How does an antibody grip a stretch of beta strands where acidic side chains sit among small hydrophobic patches? Covering the patches can pay, but pulling a carboxylate out of water is costly unless it finds a new partner. That is the challenge posed by this DUF177 domain-containing protein from Campylobacterota. All structures and binding effects here are computed, and none has been tested in the lab.

Target sequence: MKIVFDKIGSTAKPFELEVRGIQMAGILQKSGYHRVLLDANVYGQLELDCDRCGVTYTSPADYALKLTLSDMFSEDKDDLDIIEFLDGVIDLTYILESEINALKESYHYCSKCDDSDEDFEIEY

Starting antibody Fv: VH: EVTLKESGPALVKPTQTLTLTCTFSGFSLSAPVGAVGWIRQPPGKALEWLANIYSSVFKRYNPSLKNRLTISKDTSKNQVVLTMTNMDPVDTATYYCARIRFLAFAVWGQGTMVTVSS VL: DIQMTQSPSSLSASVGDRVTITCLASEDIRGMLAWYQQKPGKAPKLLIYAASTLQSGVPSRFSGSGSGTDYTLTISSLQPEDFATYYCQQGRIKSVTFGGGTKVEIK

A model of the two together, with the target as the first chain:
Amino acid sequence: MKIVFDKIGSTAKPFELEVRGIQMAGILQKSGYHRVLLDANVYGQLELDCDRCGVTYTSPADYALKLTLSDMFSEDKDDLDIIEFLDGVIDLTYILESEINALKESYHYCSKCDDSDEDFEIEY
Amino acid sequence: EVTLKESGPALVKPTQTLTLTCTFSGFSLSAPVGAVGWIRQPPGKALEWLANIYSSVFKRYNPSLKNRLTISKDTSKNQVVLTMTNMDPVDTATYYCARIRFLAFAVWGQGTMVTVSS
Amino acid sequence: DIQMTQSPSSLSASVGDRVTITCLASEDIRGMLAWYQQKPGKAPKLLIYAASTLQSGVPSRFSGSGSGTDYTLTISSLQPEDFATYYCQQGRIKSVTFGGGTKVEIK
């Protein structure tokens, strides 16, 4: 899902999308000169494979996401929370895929393998 | 065109379990944003949210009713099922299912009246 | 659990009047607020979502505003068909809460 940066005005623009069982729903709103606020909920269940036993399991997502988006390059260190779309097109699918990838890096083992001692084997 | 229709018993005795089915067309539960909620309204009273289902494994329940409610979906039948245990006369209400879009109930069924009495 | 305090509980107004209904949330709901109209014996109908976005087919005399905890539905020029009960709803994903409703009576 892509939205042209210049089409985002002072009136909140609602959006929603889903990737791999995770939804992102919220608003886009102009927040300043070459600045757009993304304010959303990210929610759902992400299907994962356990790194130890290979069993498919789910991990929940249920959090608020606030991002500042810009169509201009920024070199200021104090702007570290800004995501840049220099072609002037906000890619919401890319943003949600980035969030999903971060979630996947947080989950390595199913509940059985995560609570076990080392060197644990279980039936699939 | 999205349509939803509630089905279930019109009369339930106290302590019995209520099972309601929402049948829908014009969208798929396996498609993006294929979410459905249940809402009830006692006669002459305000709307009360019961439960939402977003996927087979992602659900939310009204905290005051959580122990009595189960929501599930059958994507092959385009159906969502709500089960409510230990029915009481105070649960007499019109029960609605609705499609969820943009965190709101965008399309509602016509509702089904459920009376709980002996 | 987020409480929604809707006011007034009822009002009477004349055709052509400007009508204002308010909802106060017990905590910040980030503009995730919807407004519904319900006529007697009918299912509710979505009017406004995301605080201020008009649902398709809703007359432009309906508008929504607000942020944070304070939200308002306005009917700029009340019509006879606007006799109904109005509800607000917060849609944070964790739980859903409706306001107590506002009954609008046409004089």

Antibody positions are labelled VH or VL and numbered sequentially along each chain. Residues without a chain label belong to the target. Each variant is built on the running best and compared with it.

## VH 54

Problem: VH Y54 rests against the target's Y43. What does Y to R at position 54 do?

Solution: The variant ranks lower and is set aside. It yields no reliable model of the complex, but a flexible, charged arginine may be a poor replacement for one ring lying against another.

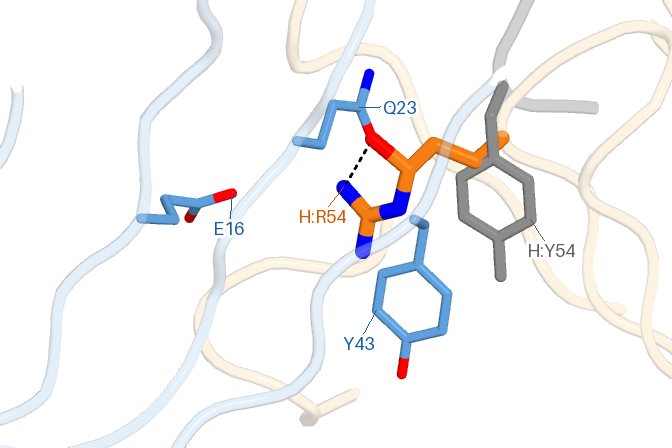
Y to R at VH position 54, with the old side chain gray, the new one orange, and target residues E16, Q23 and Y43 blue. Each close-up shows one of several predicted models, with close polar atoms joined by dashes; only those that persist from model to model count as bonds in the text.

## VH 33 and 58

Problem: VH V33 touches E16, while VH F58 covers Y43 and G44. What follows from V to G at position 33 together with F to L at position 58?

Solution: The pair is predicted to be damaging, and its placement on the target is uncertain. Both substitutions remove packing surface, so either could be responsible.

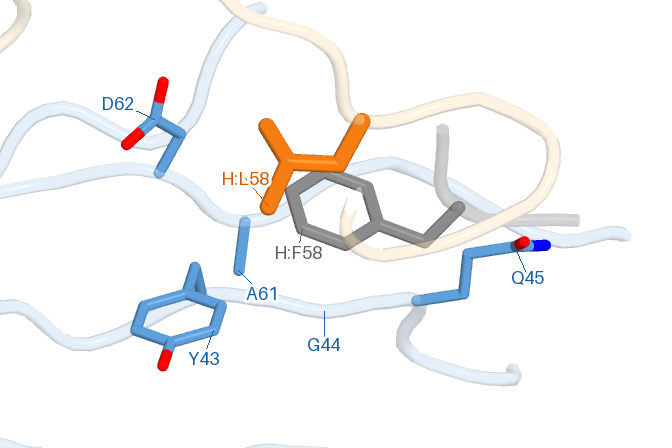
F to L at VH position 58, near target Y43, G44, Q45, A61 and D62.

## VL 53

Problem: VL T53 sits against P14. How does T to Y at position 53 fare?

Solution: This is a predicted loss, with no dependable structure to inspect. Aromatic rings often stack well on proline, but there may be too little room for one here.

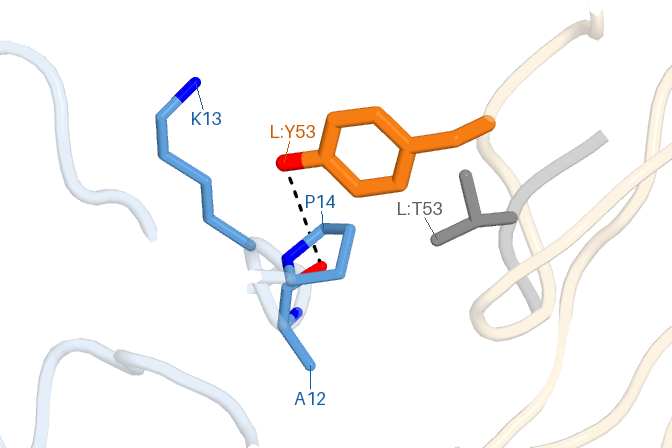
T to Y at VL position 53, beside target A12, K13 and P14.

## VH 54 and 101

Problem: VH Y54 meets Y43, and VH R101 forms a salt bridge with E16. What happens with Y to F at position 54 plus R to K at position 101?

Solution: The variant is expected to be a weaker binder, so the starting design remains the running best. Ring and charge are both preserved, suggesting that the tyrosine hydroxyl or arginine's particular shape matters. With two substitutions and no trustworthy pose, the cause stays open.

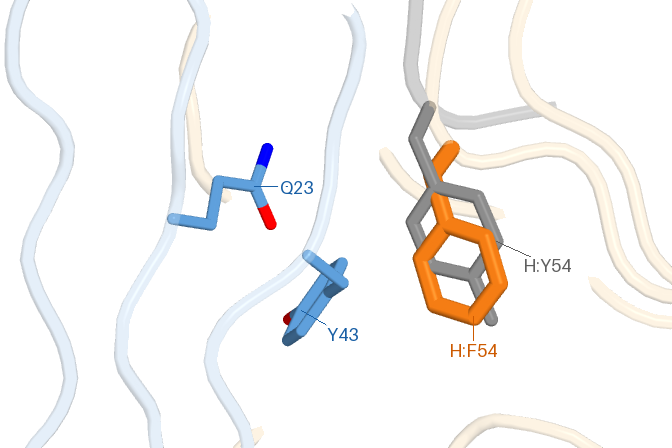
Y to F at VH position 54, with target Q23 and Y43.

## VH 102 and VL 31

Problem: VH F102 lies across P14, F15 and E16, hydrogen bonding to E16 through its backbone. VL G31 has no steady partner. What comes of F to Y at VH position 102 with G to K at VL position 31?

Solution: The result is a large predicted gain, and both substitutions are carried forward. VH Y102 keeps the old contacts, while VL K31 reaches I27 and hydrogen bonds to Q29. VL R30 also gains a hydrogen bond to N41, and VL K94 meets D62. The new lysine looks the likelier contributor, but neither substitution is tested alone.

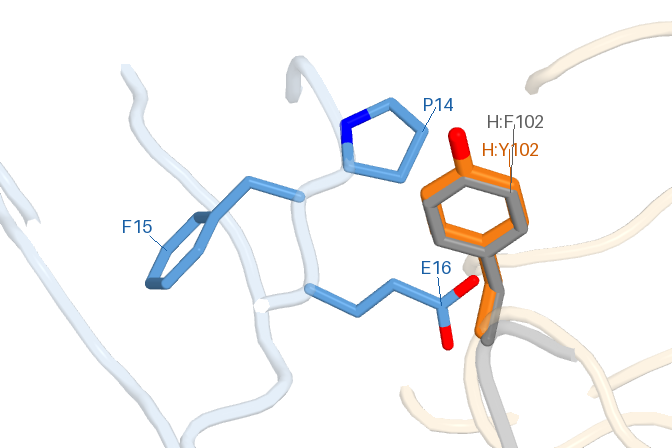
F to Y at VH position 102, alongside target P14, F15 and E16.

## VL 92

Problem: VL R92 only grazes N41. What is the effect of R to Y at position 92?

Solution: It is predicted to be advantageous and joins the running best. The tyrosine rests on A64, and its backbone hydrogen bonds to N41. VH R60 now touches Y43 and the VL K94 backbone bonds to D62, although VL R30 loses its bonds to A40 and N41, and VH F58 leaves Q45. An uncharged side chain probably suits this neutral patch better.

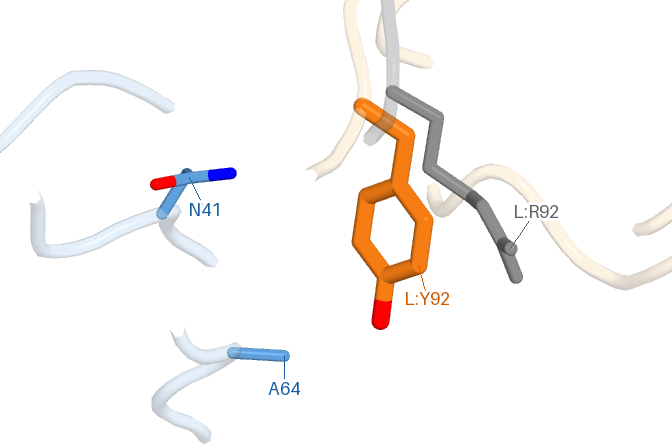
R to Y at VL position 92, with target N41 and A64.

## VH 103 and VL 94

Problem: VH L103 nestles against A25 and Y43, and the VL K94 backbone bonds to D62. How does L to Q at VH position 103 combine with K to Y at VL position 94?

Solution: This variant ranks far lower and cannot be placed reliably on the target. Glutamine brings a polar amide to a hydrophobic contact, while tyrosine removes a positive charge near an acid. Either or both could explain the drop.

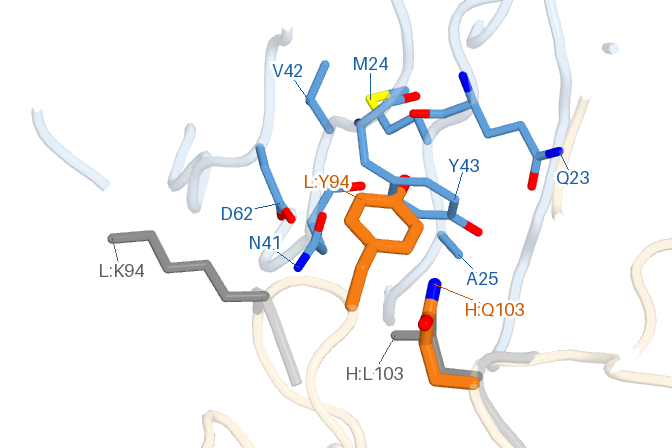
L to Q at VH position 103 and K to Y at VL position 94, overlaid on the earlier design's pose near target A25, N41, Y43 and D62.

## VL 94

Problem: The bond from VL K94 to D62 uses the lysine's backbone. What does K to E at position 94 do on its own?

Solution: The antibody is predicted to bind much more weakly, so lysine stays. No convincing pose emerges, but repulsion between glutamate and D62 is a plausible cause. A side chain's charge can matter even where the backbone makes the contact.

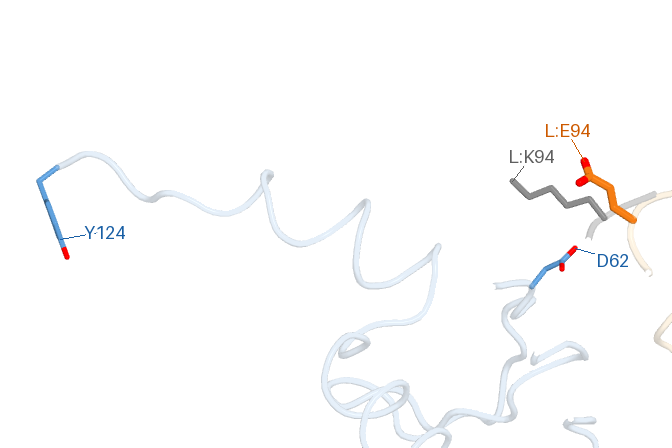
K to E at VL position 94, with target D62 and Y124.

## VL 49

Problem: The framework residue VL Y49 leans on P14. What about Y to I at position 49?

Solution: The substitution is predicted to be tolerated, leaving the running best unchanged. Isoleucine still meets P14, with contacts both gained and lost elsewhere. Hydrophobic bulk seems sufficient here.

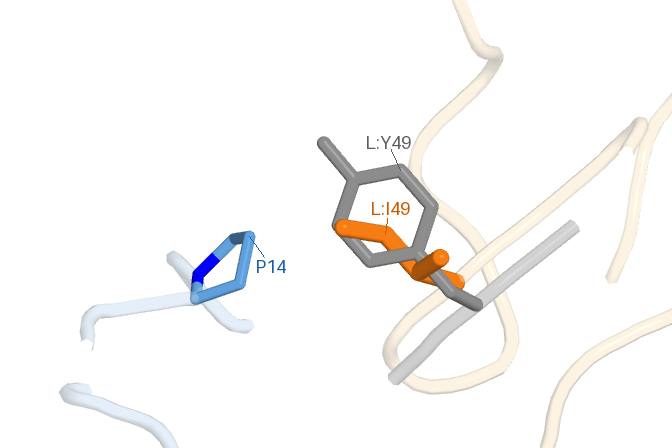
Y to I at VL position 49, beside target P14.

## VH 57

Problem: VH V57 lies against Q45. Where does V to D at position 57 rank?

Solution: It ranks higher and becomes the running best. Aspartate itself hardly reaches Q45, but VH S55 now hydrogen bonds to E18, VH S56 bonds to the G21 backbone, and VH V33 touches E18. VL K31 loses its contact with I27. The benefit may be indirect, with a water-loving residue letting the loop settle differently.

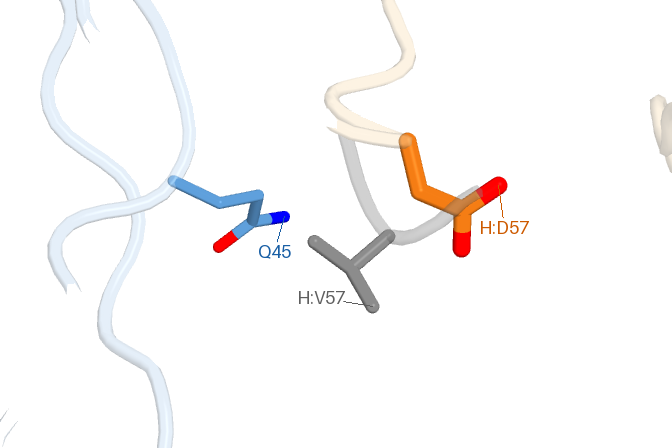
V to D at VH position 57, near target Q45.

## VH 101

Problem: VH R101 both lies along E16 and pairs with its charge. What happens with R to F at position 101?

Solution: Weaker binding is predicted, and arginine is retained. Phenylalanine makes only glancing contact with E16. VL K31 returns to I27, but that apparently cannot repay the lost salt bridge.

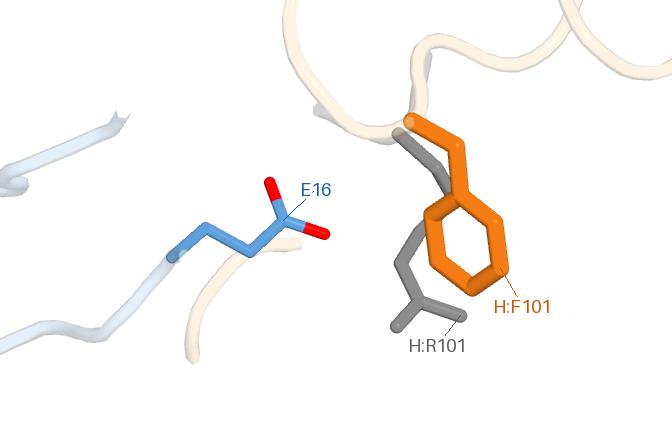
R to F at VH position 101, with target E16.

## VL 94 revisited

Problem: VL K94 still holds D62 through its backbone. How does K to R at position 94 compare?

Solution: The two rank about level, and lysine stays. Arginine keeps the backbone bond, though VH F58 slips off Q45. Taken with the glutamate and tyrosine variants, this suggests a preference for positive charge.

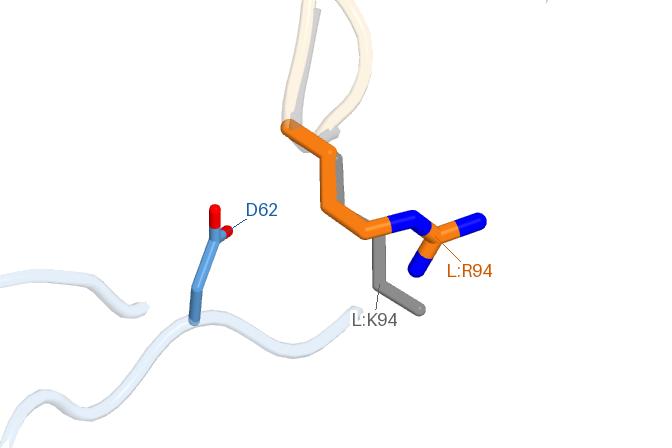
K to R at VL position 94, beside target D62.

## VH 32

Problem: VH P32 rests on E18. What does P to N at position 32 bring?

Solution: Predicted binding hardly changes, and the substitution is not kept. Asparagine only brushes E18, while VL K31 regains I27 and VL K94 adds a bond to the D62 backbone. These shifts may offset one another.

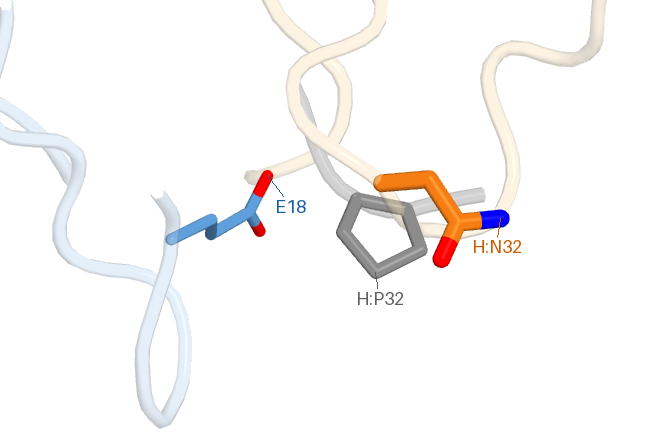
P to N at VH position 32, near target E18.

## VL 49 and 93

Problem: VL Y49 touches P14, and VL I93 spans N41, Y63 and A64. What results from Y to F at position 49 with I to V at position 93?

Solution: The pair is predicted to be neutral, so the running best stands. Phenylalanine keeps P14, and valine keeps N41 and A64 but not Y63. VH V33 also loses touch with E18. The hydroxyl and the extra carbon appear dispensable, at least together.

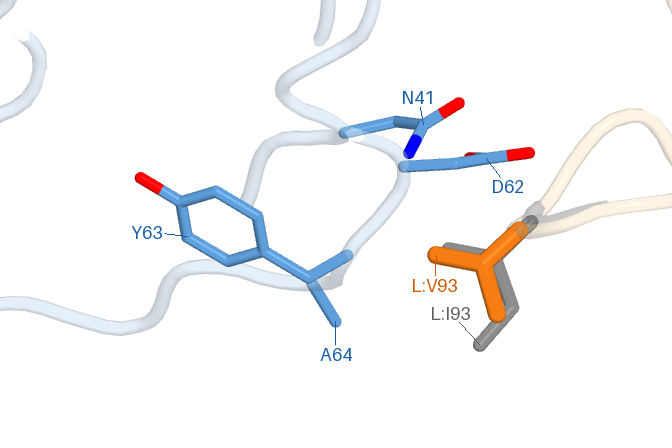
I to V at VL position 93, with target N41, D62, Y63 and A64.

## VL 92 revisited

Problem: VL Y92 sits on A64. How does Y to L at position 92 fare?

Solution: It is expected to bind about as well, and tyrosine stays. Leucine gives up A64 and merely skims N41. VL I93 also leaves A64 and VL K94 loses its bond to D62, but VL R30 bonds to A40 and N41 again and VL K31 regains I27. The earlier predicted gain here may therefore owe more to removing arginine than to adding a ring.

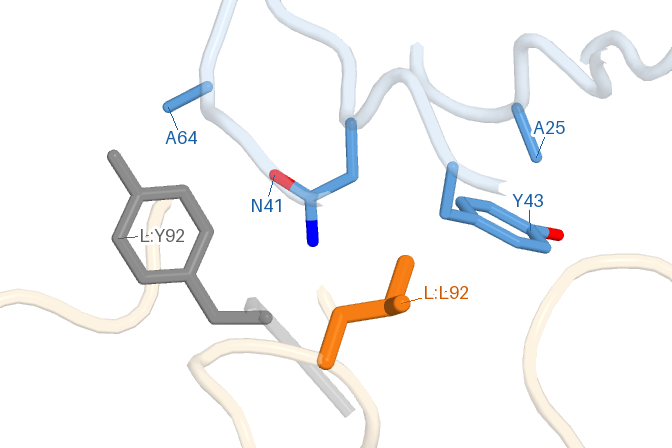
Y to L at VL position 92, among target A25, N41, Y43 and A64.

## What the predictions favor

The best design overall ranks far above the start. It carries V to D at position 57 and F to Y at position 102 in VH, with G to K at position 31 and R to Y at position 92 in VL.

Its sequence: VH: EVTLKESGPALVKPTQTLTLTCTFSGFSLSAPVGAVGWIRQPPGKALEWLANIYSSDFKRYNPSLKNRLTISKDTSKNQVVLTMTNMDPVDTATYYCARIRYLAFAVWGQGTMVTVSS VL: DIQMTQSPSSLSASVGDRVTITCLASEDIRKMLAWYQQKPGKAPKLLIYAASTLQSGVPSRFSGSGSGTDYTLTISSLQPEDFATYYCQQGYIKSVTFGGGTKVEIK

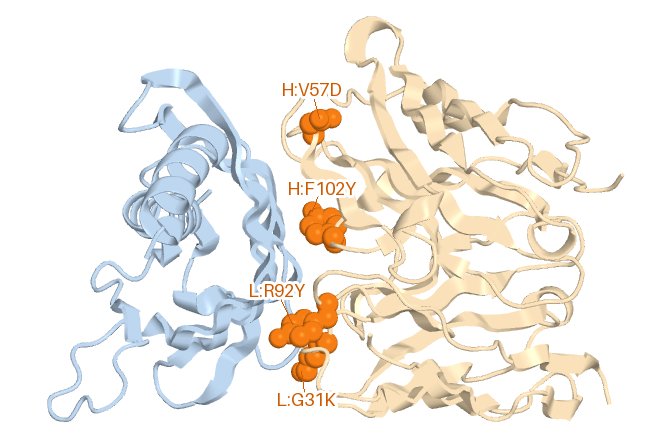
The final complex, with the target pale blue, the antibody pale orange, and side chains that differ from the start as orange spheres.

The predictions favor hydrophobic cover for two target rings. VH Y54, VH F58 and VH L103 gather around Y43, while an aromatic residue at VH 102 joins VL 49, 50 and 53 around P14. Among the acids, they favor arginine at VH 101 for E16 and lysine or arginine at VL 94 near D62. The modelled salt bridges from VH R60 to D62 and from VL R30 to D39 fit this pattern, though neither position is varied. The best design also uses aspartate at VH 57, an uncharged residue at VL 92, and lysine at VL 31 reaching Q29, the last assessed only alongside VH Y102.

There is room for other hydrophobic residues at VL 49, valine at VL 93 and asparagine at VH 32. The predictions argue against glutamate at VL 94 most clearly, and also against arginine at VH 54, phenylalanine at VH 101 and tyrosine at VL 53. Paired substitutions add a less certain warning against shrinking VH 33 and 58 or making VH 103 polar.